The target is an SCP2 domain-containing protein from Actinomycetes.

Target sequence: MSIEMPKVRYLSAEYLAELEKRGPRMPARPGLHVEIQYHIKDVPDGEDIKYYFRIHDGRLTEARLGTLEKSMCSLTMSYKNSVKVTTGELRPLVGLMTGRVRPSGDLARLRSMVPTLETEEFKALSSEVHDMTEY

Starting nanobody binder, numbered sequentially along the chain: QVQLVESGGGLVQPRGSLRLSCAASGFTSEFYLMSWYRQAPGKEREMVSTINLLLDITNYSDSVKGRFTISRDNAKNTVYLHMNSLKPEDTAVYYCNAMSADDNPWGQGTQVTVSS

All structures and outcomes here come from a prediction model rather than measurement, and real binding may differ.

What happens when the binder's CDR2 residue L54 takes the swap L54->Y?

Result: The variant scores far below the starting design and is dropped. L54 lay against target L96, P103, L107, L110 and R111, with a backbone hydrogen bond to R111. With tyrosine, no reliable binding position emerges, so its rigid, polar-tipped ring may not fit this largely hydrophobic patch.

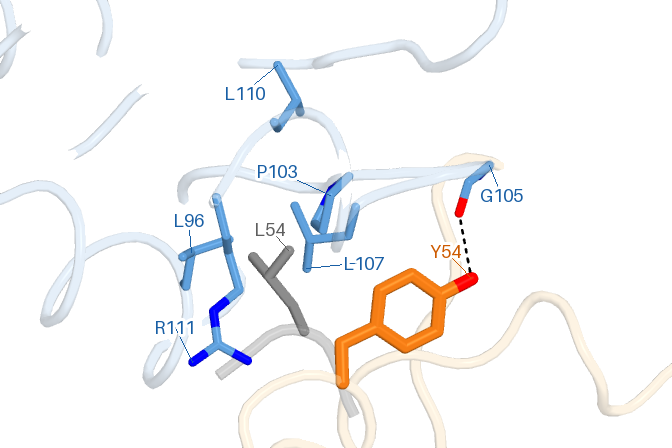
L54->Y beside target L96, P103, L107 and R111, with the old side chain gray, the new one orange and target residues blue. In every panel, a dashed line is a polar contact in that particular model; a bond that most other predictions lack is treated as absent in the text.

How does L33->M in the binder's CDR1 compare with the start?

Result: Predicted affinity is higher, making this the best design so far. Leucine only grazed target M97, whereas methionine rests against it, probably helped by its longer, flexible chain. The gain comes despite a lost backbone hydrogen bond from binder L53 to target R111.

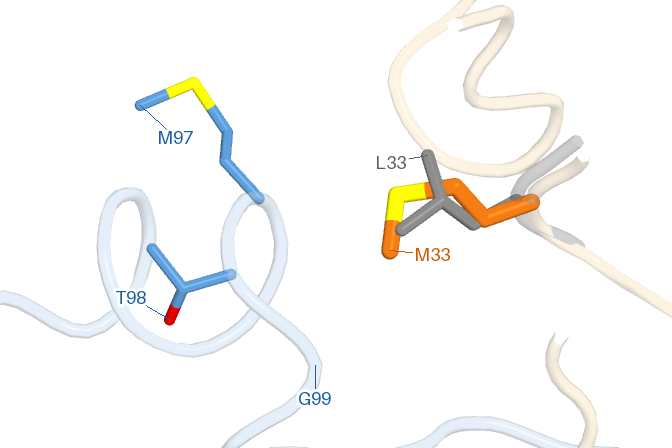
L33->M with target M97, T98 and G99.

With M33 in place, what does L54->Q do?

Result: It underperforms heavily in silico, and L54 stays. Leucine's contacts with target L96, P103, L107 and R111 give way to an uncertain placement of the binder. Glutamine is similar in size, so its polar amide is the likelier problem.

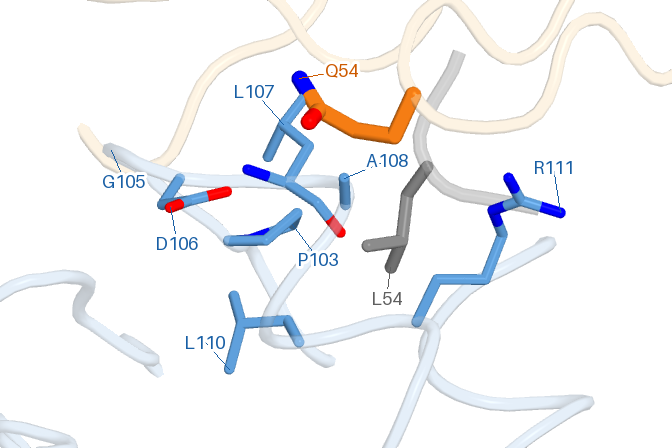
L54->Q laid onto the earlier design's pose, near target P103, L107 and R111.

What about M99->W in the binder's CDR3?

Result: The variant scores about level with the best design so far, which keeps M99. Both side chains lie against target G99 and R102, so the larger ring finds no new partner. Binder L53 regains its hydrogen bond to target R111, without evident benefit.

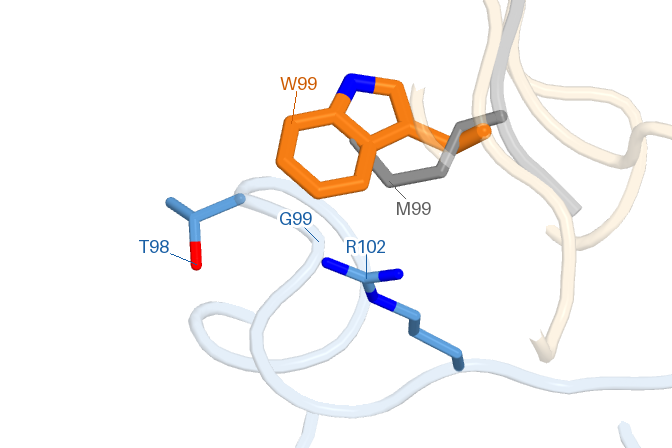
M99->W with target T98, G99 and R102.

How does N52->W in CDR2 fare?

Result: Predicted affinity is much lower, so N52 remains. Asparagine hydrogen-bonded to the backbone of target L96, while the tryptophan variant has no dependable pose. A bulky ring probably cannot reproduce that close polar contact.

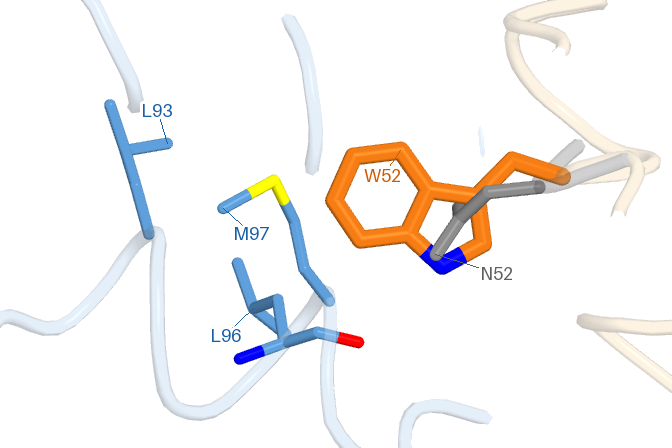
N52->W laid onto the earlier design's pose, near target L93, L96 and M97.

What follows from pairing swaps in CDR1 and CDR2, Y32->D/L54->V?

Result: The pair scores far below the best design so far and is discarded. Binder Y32 had rested on target R102 and P103, and L54 on the hydrophobic patch, but the complex is now uncertain. Losing the ring or branching position 54 closer to the backbone could each be responsible.

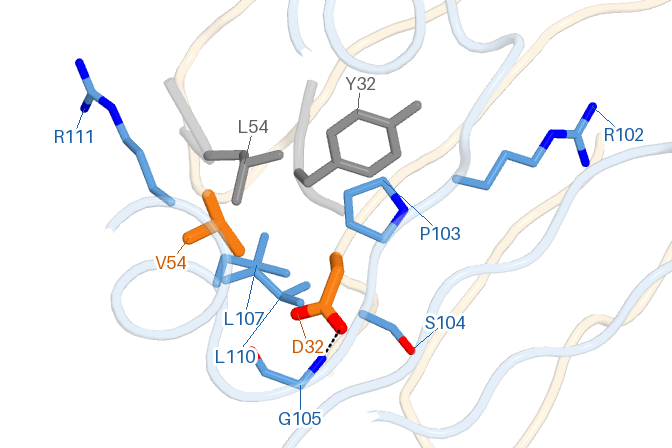
Y32->D/L54->V with target R102, P103, L107 and R111.

And N52->E/A101->G, in CDR2 and CDR3?

Result: This variant underperforms by a wide margin, and neither swap is kept. N52 bonded to the backbone of target L96, and A101 brushed target T76, R102, P103 and S104. No convincing pose remains. Glutamate cannot donate a hydrogen bond as asparagine can, and glycine may loosen the loop, but their effects cannot be separated.

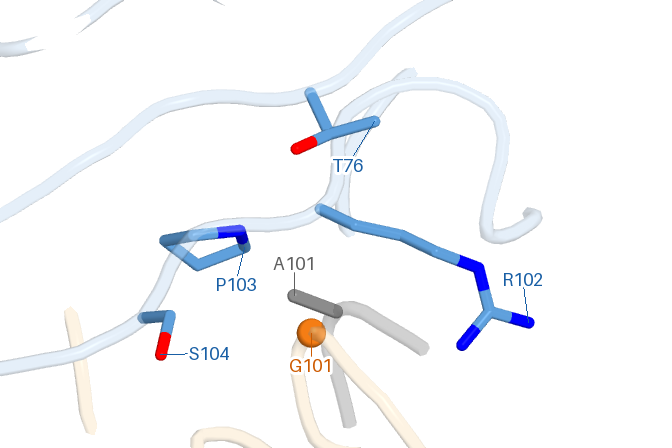
A101->G with target T76, R102, P103 and S104.

What is the effect of removing a hydroxyl from CDR1 with Y32->F?

Result: The variant outperforms the best design so far in silico and replaces it. Phenylalanine preserves tyrosine's contacts with target R102 and P103 and adds one with G99. A wholly nonpolar ring may settle more comfortably here.

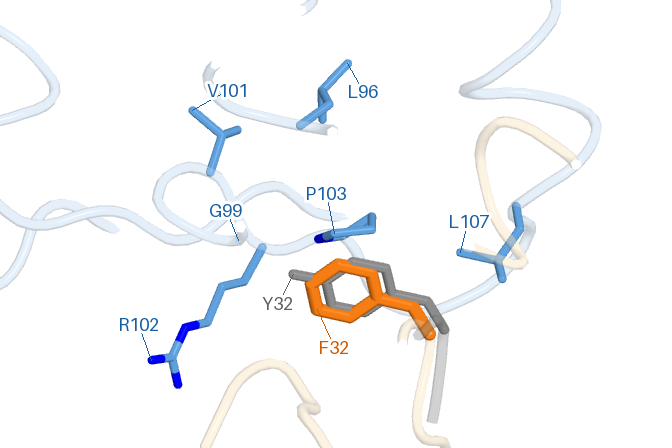
Y32->F with target G99, R102 and P103.

Building on M33 and F32, how does L54->A/S100->N do?

Result: Predicted affinity rises, and both swaps are carried forward. Alanine gives up leucine's side-chain contacts with the hydrophobic patch but retains the backbone hydrogen bond to target R111. In CDR3, N100 makes the same backbone hydrogen bond to target R102 as serine did. These contacts do not explain the gain, and neither swap can be credited alone.

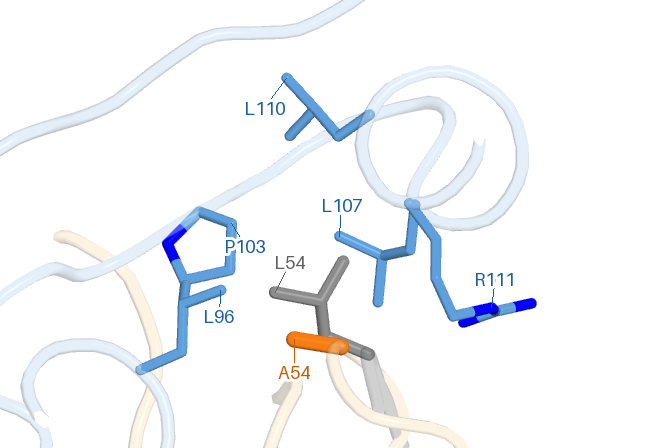
L54->A with target L96, P103, L107, L110 and R111.

What does A54->W do in this new background?

Result: It scores well below the best design so far, so A54 stays. Tryptophan keeps alanine's bond to target R111 and adds contacts with L96, P103, L107, L110, R111 and V114, but binder D56 loses its contact with R111. The ring may disturb the loop's fit, and touching more of the target does not compensate.

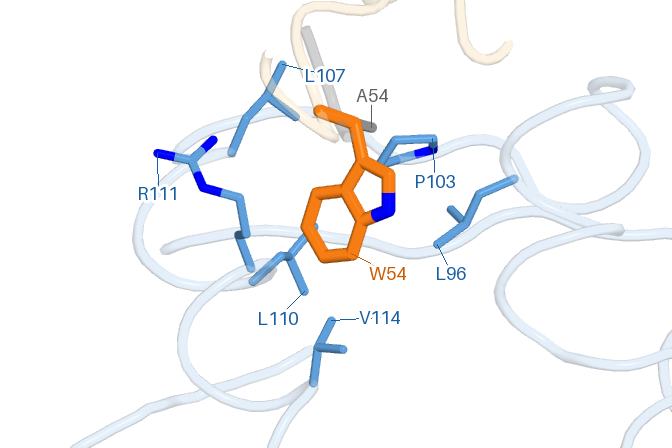
A54->W with target L96, P103, L107, L110, R111 and V114.

Next door in CDR2, what about L53->Y?

Result: Predicted affinity falls sharply, and L53 is retained. Leucine and tyrosine both make a backbone hydrogen bond to target R111, so the contacts leave the drop unexplained.

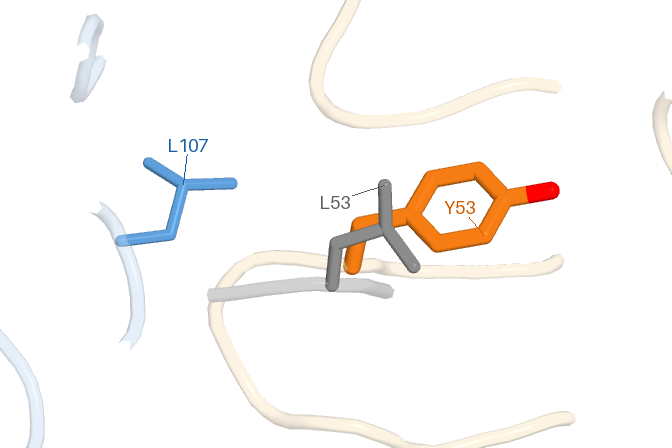
L53->Y near target L107.

How does M33->L/L55->M, across CDR1 and CDR2, turn out?

Result: The variant greatly underperforms in silico and is set aside. M33, by now only lightly touching target M97, T98 and G99, becomes a leucine with no stable contact. M55 adds target L93 to the L96 and M97 contacts of L55. Undoing the earlier helpful swap at position 33 plausibly contributes, though M55 may also carry a cost.

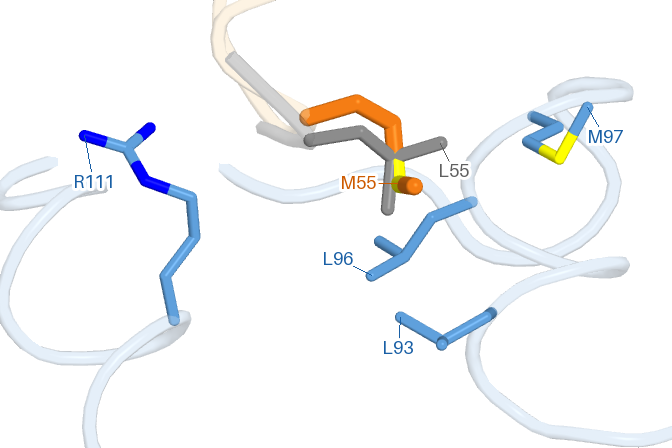
L55->M with target L93, L96 and M97.

What does lengthening an acidic CDR3 side chain with D102->E do?

Result: Predicted affinity is essentially unchanged, and the binder keeps D102. Either acid only skims target R102, suggesting that the extra reach yields no useful charge pairing.

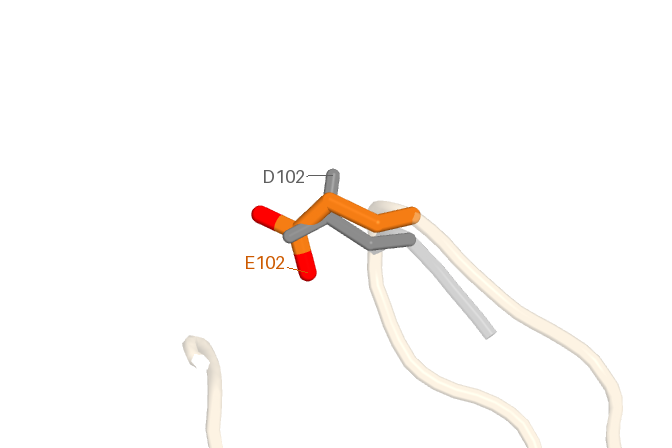
D102->E, with no target residue close enough to be drawn.

What comes of S29->G/A101->L, in CDR1 and CDR3?

Result: The pair scores far below the best design so far and is not kept. Glycine loses serine's faint contact with target S104. Where A101 grazed target T76 and R102, leucine presses against R102 and S104. Crowding at this polar strand or a more flexible CDR1 might explain the loss.

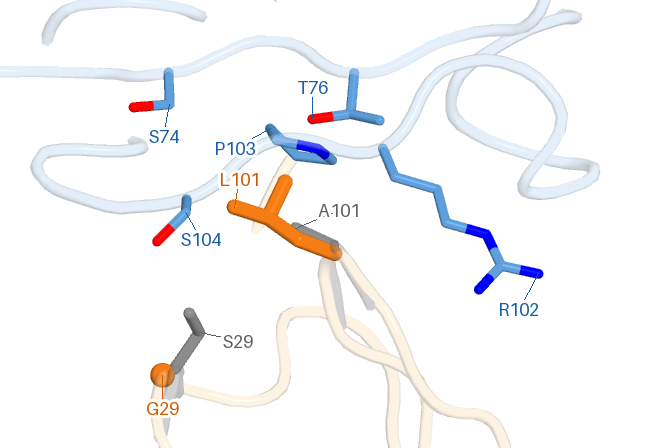
S29->G/A101->L with target T76, R102 and S104.

How does the binder respond to A54->Q?

Result: Predicted affinity is far lower, and alanine stays. A54 made a backbone hydrogen bond to target R111, but with glutamine the binder has no trustworthy placement. As before, a polar amide seems poorly suited to this patch.

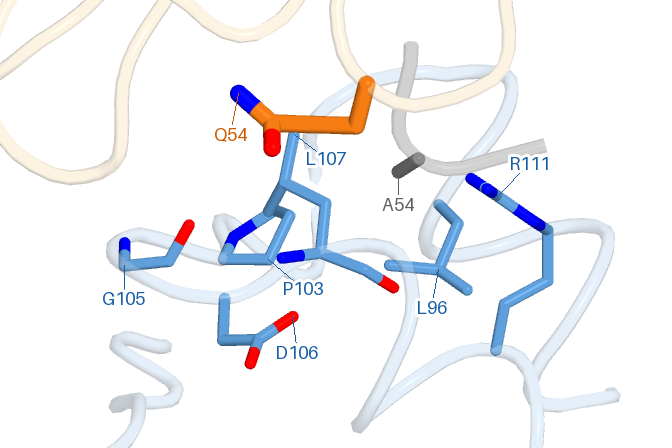
A54->Q laid onto the earlier design's pose, near target L96, P103, L107 and R111.

The overall best design carries Y32->F/L33->M/L54->A/S100->N. It scores far above the start, and its interface is predicted with confidence.

Final sequence: QVQLVESGGGLVQPRGSLRLSCAASGFTSEFFMMSWYRQAPGKEREMVSTINLALDITNYSDSVKGRFTISRDNAKNTVYLHMNSLKPEDTAVYYCNAMNADDNPWGQGTQVTVSS

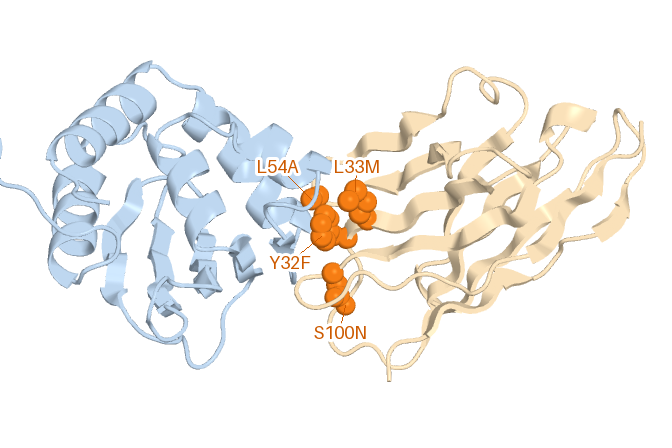
The final complex, with the target pale blue, the binder pale orange and side chains that differ from the start as orange spheres.

The predictions favor a binder whose CDR2 fits closely against the target's helical residues. Binder N52 supplies a compact amide that bonds to the backbone of target L96. L53 and A54 use their backbones to hydrogen-bond to target R111, D56 rests on that arginine, and nonpolar L55 covers target L96 and M97. Position 54 does best with a nonpolar, nonaromatic side chain: leucine works, and alanine appears in the best design, alongside N100.

The target's R102 strand and neighboring G99 carry the rest of the interface. Binder position 32 favors a nonpolar ring against target R102 and P103, position 99 accepts methionine or tryptophan over target G99 and R102, and N100 makes a backbone hydrogen bond to R102. Methionine is preferred to leucine at binder position 33, although its contact is light.

The predictions argue against tyrosine, tryptophan or glutamine at binder position 54, tryptophan at 52 and tyrosine at 53. D32, V54, E52, M55, G29, G101 and L101 fared poorly only in pairs, so their individual costs are unknown. Preserving the fit of CDR2 appears to matter more than adding bulk to reach more of the target.